# Substitutions in a minibinder against a bacterial PAS domain protein

The target was a bacterial PAS domain protein.

Target sequence: MVVVNEDMIITLVNPAFCAMFKTTKDQLLYKHARDLLGNVKNFQMAWEQNRVFKSREKQYPKYDLYVRKVIFPIKDEGLLVACIMVDLSHEWHQRNEMPRIKREIIEQVNEVVNKKMHVAQQIAGLLGETTAETKVSLLKLREMLEQETM

Starting minibinder: MPRRLSERSVRRILVRAWKLGQEEFGFSPSFRESYTDVVIEVVRDYGPEFAREVLREVVEDARQ

Computed backbone of the complex, before any changes:
């Protein structure tokens, strides 16, 4: 995920975004989004029109990326624009030969493993406030919250 | 010099990102991982208590 301000300056990035573009937070934060992404017209339009832009697909050949993105404004002390990008490159390469049923089975197995009795212990770890346990506990808490919103 | 986003801005970003990301990507593993990475950054930069508050709001908003 990436967030920009009215000047198209990056104000927030996460590790997943940095990994897709093969760079670091320090190289992106507080720099112009154009320096990485080139054309930022969709961000400027979302900012100017205060509108959500969905199902935007783009290729970044320099990074061997094909992504789908959602671009949305956030009104607060000023107008911010956030973008969520999901990497589709691997899914495009595997789509011809992999049955949809196999993918669903893998996802169901992962859900069962994540629902194991460790959930209560992981929540207790989150409340324990250690840095390493916090990461693991937040990942498990997120998966639980996603299952409940189904 | 306040170059980092305010807590209010971060809260609104995370709540809306979950809703719009779910609508667009569903339960894609890539989306789940990206969102979790943002939450982990928020824990580091704003503390775990704030992050828990935001996640509670995300769940409550998603149920409406």
């Amino acid at each position: 995920m990436v967030v920009v301000n009215e000047d198209m300056i990056i104000t927030l990035v996460n590790p997943a975004f940095c990994a897709m573009f093969k760079t670091t937070k320090d190289q992106l934060l507080y720099k112009h989004a154009r320096d990485l992404l080139g054309n930022v017209k969709n961000f400027q339009m979302a900012w100017e029109q205060n509108r959500v832009f969905k199902s935007r697909e783009k290729q970044y050949p320099k990074y061997d990326l094909y992504v789908r993105k959602v671009i949305f404004p956030i009104k607060d002390e000023g107008l911010l624009v956030a973008c969520i990008m999901v990497d589709l490159s691997h899914e495009w390469h595997q789509r011809n030969e992999m049955p949809r049923i196999k993918r669903e089975i893998i996802e169901q197995v992962n859900e069962v493993v994540n629902k194991k009795m460790h959930v209560a212990q992981q929540i207790a770890g989150l409340l324990g406030e250690t840095t390493a346990e916090t990461k693991v506990s937040l990942l498990k808490l997120r998966e639980m919250l996603e299952q409940e919103t189904m | 010099m306040p170059r980092r986003l305010s807590e209010r801005s971060v809260r609104r970003i995370l709540v809306r990102a979950w809703k719009l990301g779910q609508e667009e990507f569903g339960f894609s593993p890539s989306f789940r991982e990206s969102y979790t990475d943002v939450v982990i950054e928020v824990v580091r930069d704003y503390g775990p208590e704030f992050a828990r508050e935001v996640l509670r709001e995300v769940v409550e908003d998603a149920r409406q």

All structures, and all gains, losses and ties in binding, were computed rather than measured.

## 1. E24H and R44Q

In the starting design, the first baseline, binder E24 lay against target S55 and V70, hydrogen-bonded to S55 and formed a salt bridge with R68. Binder R44 sat near the like-charged target K135. The prediction for E24H with R44Q was that binding fell sharply. No reliable complex emerged, so neither substitution could be singled out, and both were discarded.

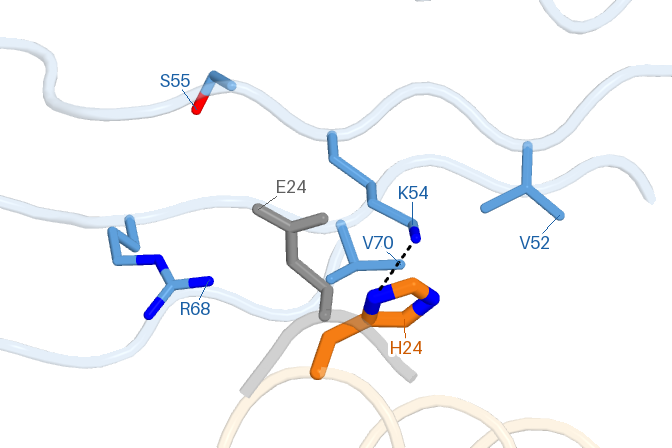
E24H near target K54, S55, R68 and V70, with the old side chain gray, the new one orange and target residues blue. These views use one predicted model apiece and draw its polar contacts as dashes; the text goes by what most predictions agree on, which may be fewer bonds.

## 2. A17I and S34P

Binder A17, in the first helix, touched target F72, while S34, in the second, hydrogen-bonded to target N14. With A17I and S34P, the design likely ranked far below the baseline as a binder. Its placement was uncertain. Isoleucine may have crowded F72, or proline, lacking both a hydroxyl and an amide hydrogen, may have disrupted bonding to N14.

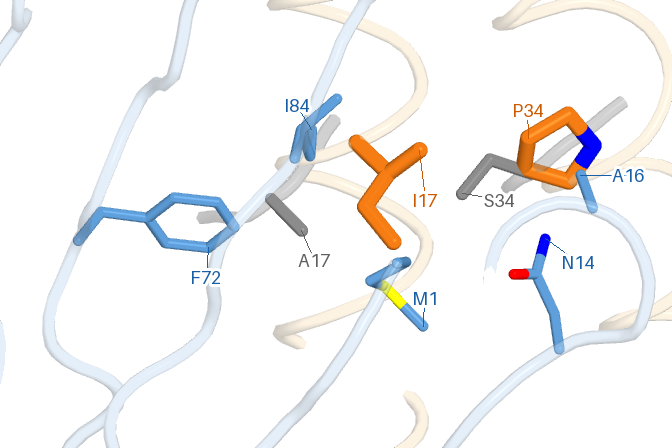
A17I and S34P near target M1, N14, F72 and I84.

## 3. F31M

Binder F31 rested against I84 on a target strand. The modelled affinity of the F31M design was much lower than the baseline's. Although no dependable structure was obtained, this lone substitution suggested that hydrophobicity was not enough here, and that the ring's shape mattered.

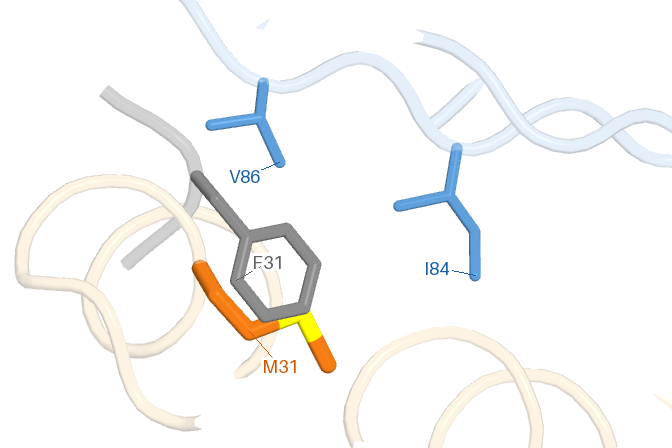
F31M beside target I84 and V86.

## 4. L20V and S34D

Binder L20 contacted target V52 and F72, and S34 bonded to target N14. Together, L20V and S34D were predicted to help binding greatly, and this design became the baseline.

The binder shifted, bringing V20 against V70 and F72. D34 kept the N14 bonds, touched A16 and M1, and hydrogen-bonded to the M1 backbone. Some hydrogen bonds to target D76 and P73 were lost. The carboxylate may have anchored the second helix, or the smaller valine may have let the first settle; their contributions were not separated.

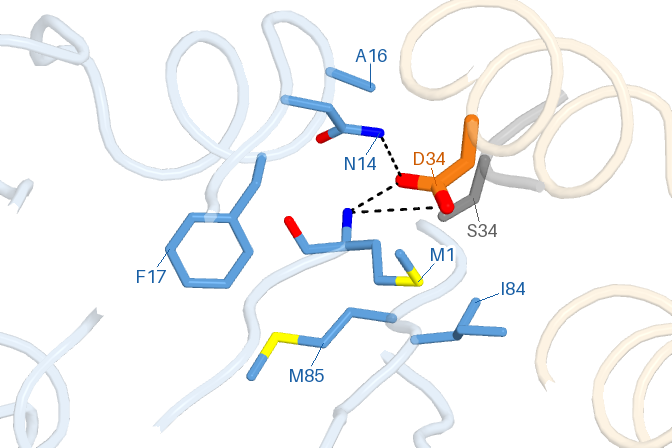
S34D among target M1, N14, A16 and I84.

## 5. A17K and P29A

Binder A17 now lay against target M1 and F72, while P29 only grazed target E91. In summary, A17K with P29A was a large predicted setback. The complex could not be modelled reliably. As with isoleucine earlier, a larger residue at 17 may not have fitted this nonpolar site, although neither was tested alone.

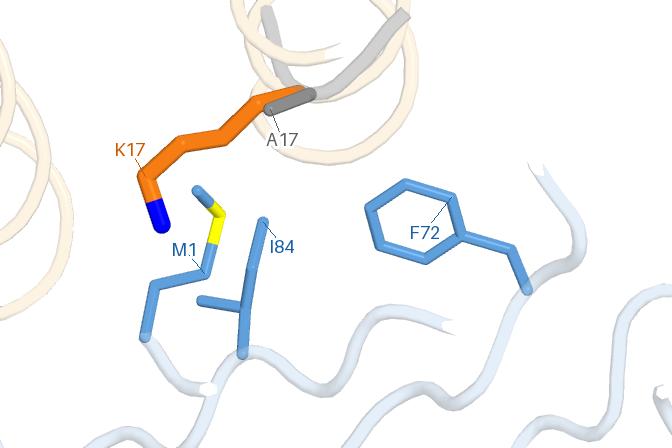
A17K near target M1, F72 and I84, with the variant overlaid on the earlier design's pose.

## 6. E24A and L55E

Binder E24 leaned on target K54 and V70, and L55, in the third helix, brushed target L127. For E24A with L55E, computed binding was essentially flat, and the baseline stood. In a shifted pose, A24 still touched V70, whereas E55 made no lasting contact. Neither original side chain appeared essential.

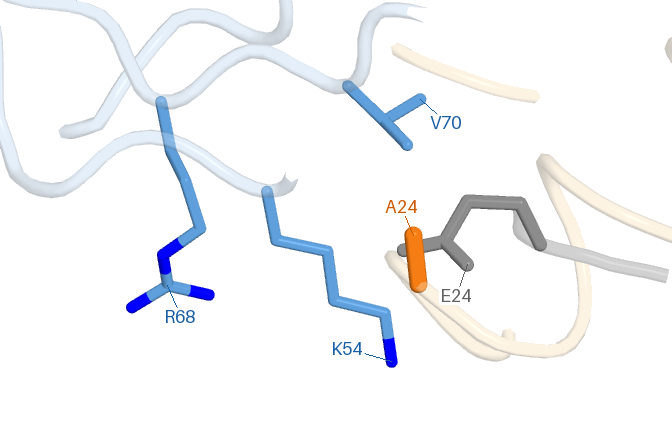
E24A beside target K54, R68 and V70.

## 7. D37S and I40Q

Binder D37 contacted target N14, P15 and A16 and hydrogen-bonded to the A16 backbone; I40 had no persistent partner. With D37S and I40Q, the design was expected to outrank the baseline as a binder, and both were carried forward.

The pose moved, and S37 retained these contacts except P15, while Q40 remained unengaged. The contacts did not explain the gain, though serine evidently could supply the backbone bond without a charge.

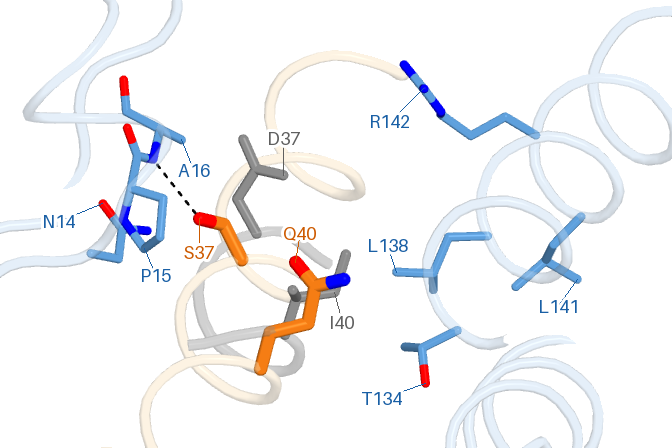
D37S and I40Q with target N14, P15, A16, T134 and L138.

## 8. E24Y and S30P

In this baseline, binder E24 touched target K54 and V70 and held R68 through a salt bridge and a backbone hydrogen bond. Binder S30 lay against target V86. The predicted affinity of the E24Y and S30P design was far below the baseline's. No trustworthy pose was found. Tyrosine's bulk or proline's constraint on the second helix could have been responsible.

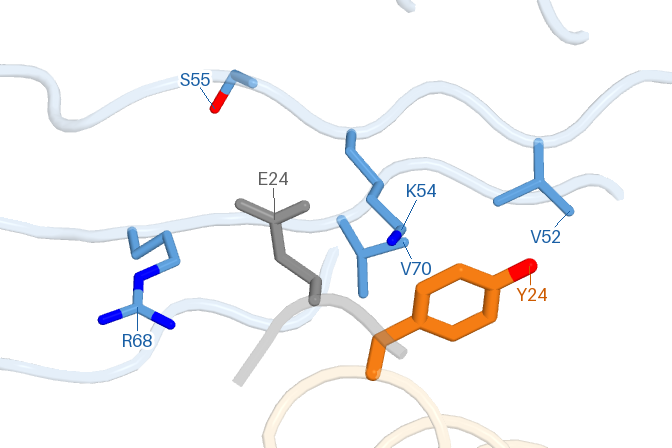
E24Y near target V52, K54, R68 and V70.

## 9. L5V and R16E

Binder L5, in the opening loop, contacted target T11 and L12, and R16 lay across target F72 and I74. L5V with R16E was predicted to be neutral for binding and was not adopted.

After a shift, V5 reached only T11, and salt bridges from binder R12 to D76 and binder E24 to R68 disappeared. E16 still met F72 and I74, suggesting that this contact relied on the side chain's aliphatic stem more than its charge.

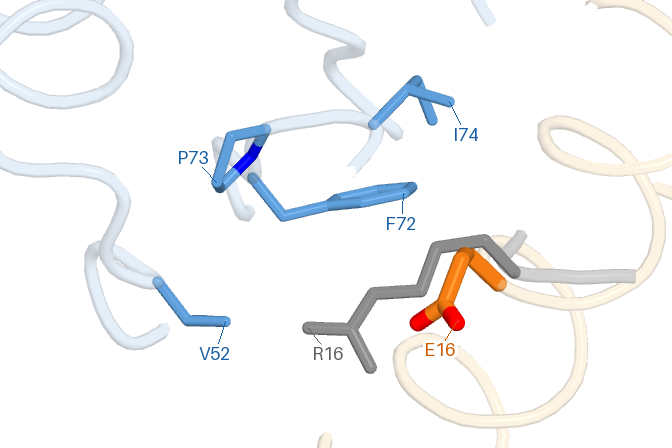
R16E beside target F72, P73 and I74.

## 10. Q22T and P29H

Neither Q22 nor P29 of the binder made a steady contact with the target. Overall, Q22T with P29H amounted to a neutral change in the predictions, leaving the baseline in place. The pose shifted, but neither new residue engaged the target, which probably explained the tolerance.

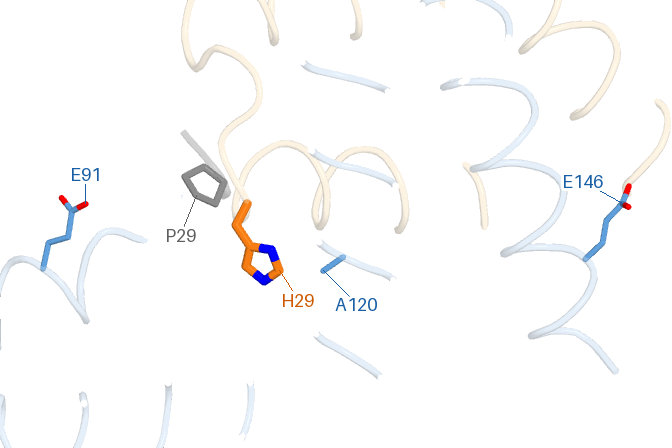
P29H with target E91, A120 and E146.

## 11. R3Y and L55I

Binder R3 formed a backbone hydrogen bond with target Y30, and L55 skimmed target I123. Predicted binding stayed level for R3Y with L55I, and neither was kept. Y3 preserved the bond, which needed no particular side chain, and I55 met L127 as the binder moved. Having also accepted glutamate, position 55 seemed undemanding.

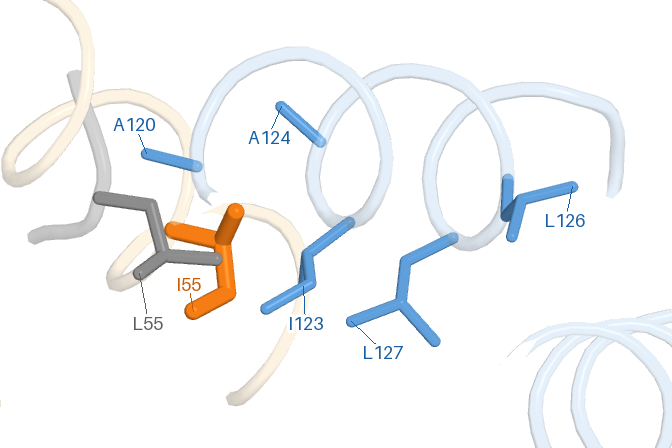
L55I near target I123, L126 and L127.

## 12. Q22H and E41D

Binder Q22 had no regular partner, while E41 touched target P15 and formed a salt bridge with K25. With Q22H and E41D, the design likely ranked alongside the baseline as a binder, and did not replace it. In the shifted pose, H22 only fleetingly met target K115, V119 and Q122. D41 kept P15 and the salt bridge, so the shorter acid apparently sufficed.

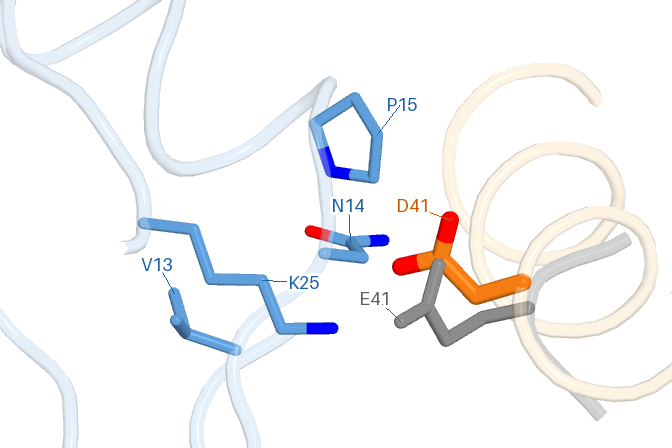
E41D beside target P15 and K25.

## 13. E24Y and F31I

Binder E24 engaged target K54, R68 and V70, and F31 rested on target I84. The E24Y and F31I design had a lower computed affinity than the baseline.

The binder moved, and Y24 lay against V52, K54 and V70 without bonding to R68. I31 touched V86 instead of I84, while binder S30 lost V86. Given the F31M result, removing the ring was a plausible cause. Tyrosine's bulk may also have contributed, whereas lost charge seemed less likely, since alanine had been tolerated at 24.

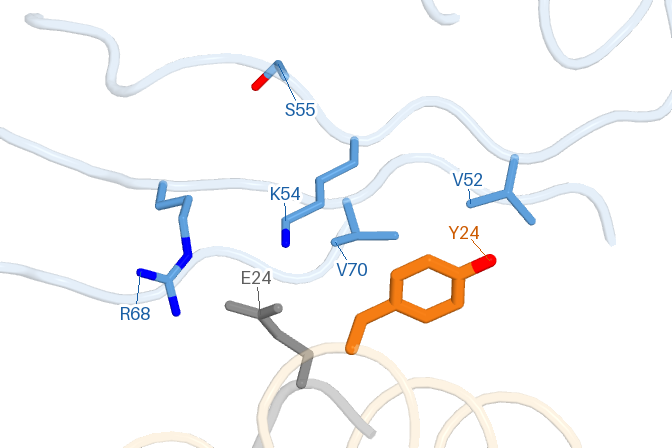
E24Y among target V52, K54, R68 and V70.

## 14. V38T

Binder V38 sat against target M1 and N14. The V38T substitution was predicted to help binding, and it entered the baseline.

T38 kept the M1 contact and hydrogen-bonded to N14. Threonine resembles valine in shape but swaps a methyl for a hydroxyl, which probably suited the neighbouring amide. Elsewhere, binder F27 gained a backbone bond to target N114, and binder L55 and V58 settled against target L127 and I123, respectively.

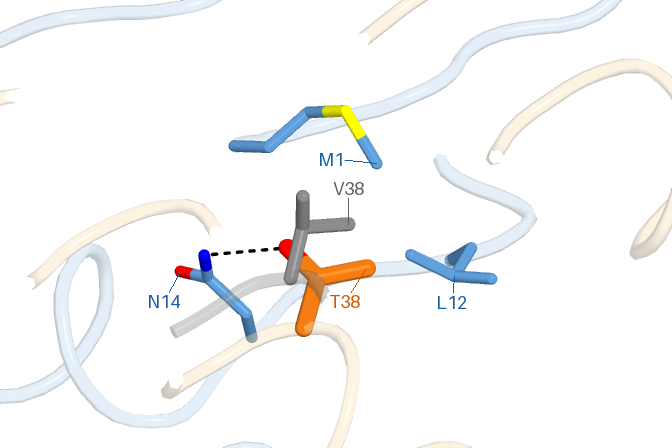
V38T beside target M1, L12 and N14.

## 15. D34H

Binder D34 touched target M1 and hydrogen-bonded to its backbone and to N14. On balance, D34H was a predicted setback and was discarded.

H34 kept the backbone bond to N14 but left M1, touching A16 and M20 and bonding to the M85 backbone. Binder F31 lost target I84, and binder I13 lost target L80. The new contacts apparently did not compensate for those made by the compact carboxylate.

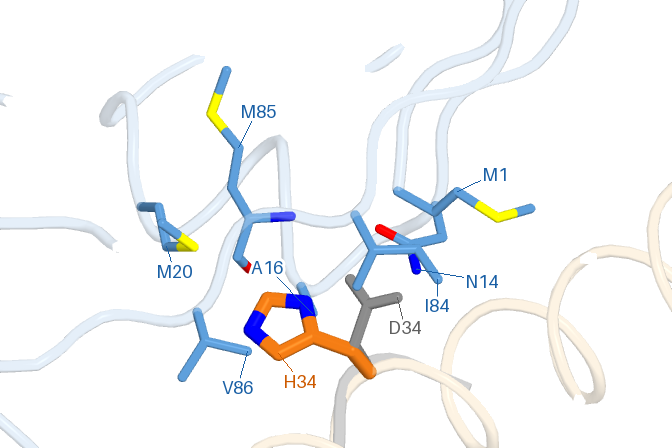
D34H among target M1, N14, A16, M20 and M85.

## 16. L5P

Binder L5 contacted target T11 and L12. For L5P, computed binding was about unchanged, and the baseline was retained. P5 kept both neighbours and added L80, which binder I13 lost. Binder P2 gained contact with target I9, and binder R8 and S9 with target D76. The loop seemed to accommodate various nonpolar residues without net benefit.

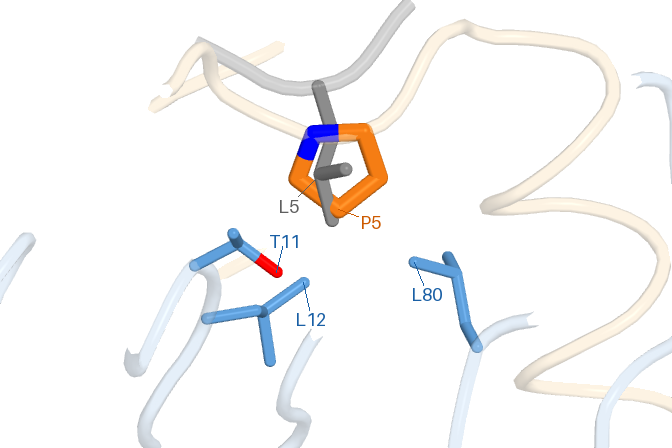
L5P beside target T11, L12 and L80.

## What the predictions favored

The best design was design 14, carrying L20V, S34D, D37S, V38T and I40Q. It had a confidently modelled interface and was predicted to bind far better than the starting design.

Final sequence: MPRRLSERSVRRILVRAWKVGQEEFGFSPSFREDYTSTVQEVVRDYGPEFAREVLREVVEDARQ

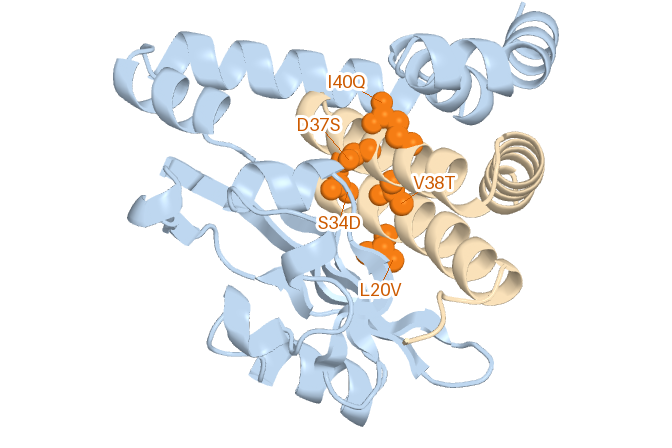
The final complex, with the target pale blue, the binder pale orange and side chains that differ from the start as orange spheres.

The predictions favored short polar residues facing target M1, N14 and A16: aspartate at binder position 34, serine at 37 and threonine at 38. Threonine's benefit was shown in isolation, as was aspartate's advantage over histidine.

Against the target's strands, they favored nonpolar side chains of suitable shape: phenylalanine at binder 31 for I84, valine at 20 for V70 and F72, and alanine at 17. Binder I13 and F25 also covered these strands, while W18, Y35, V58 and V59 met the target helix spanning V119 to L127, but none of these was varied.

Either acid at binder 41 paired with target K25, and positions 3, 5, 16, 22 and 55 tolerated change without gain. The predictions argued against replacing F31 or D34 and, less certainly because the substitutions were paired, against enlarging residue 17, placing rings at 24, or introducing proline at 30 or 34.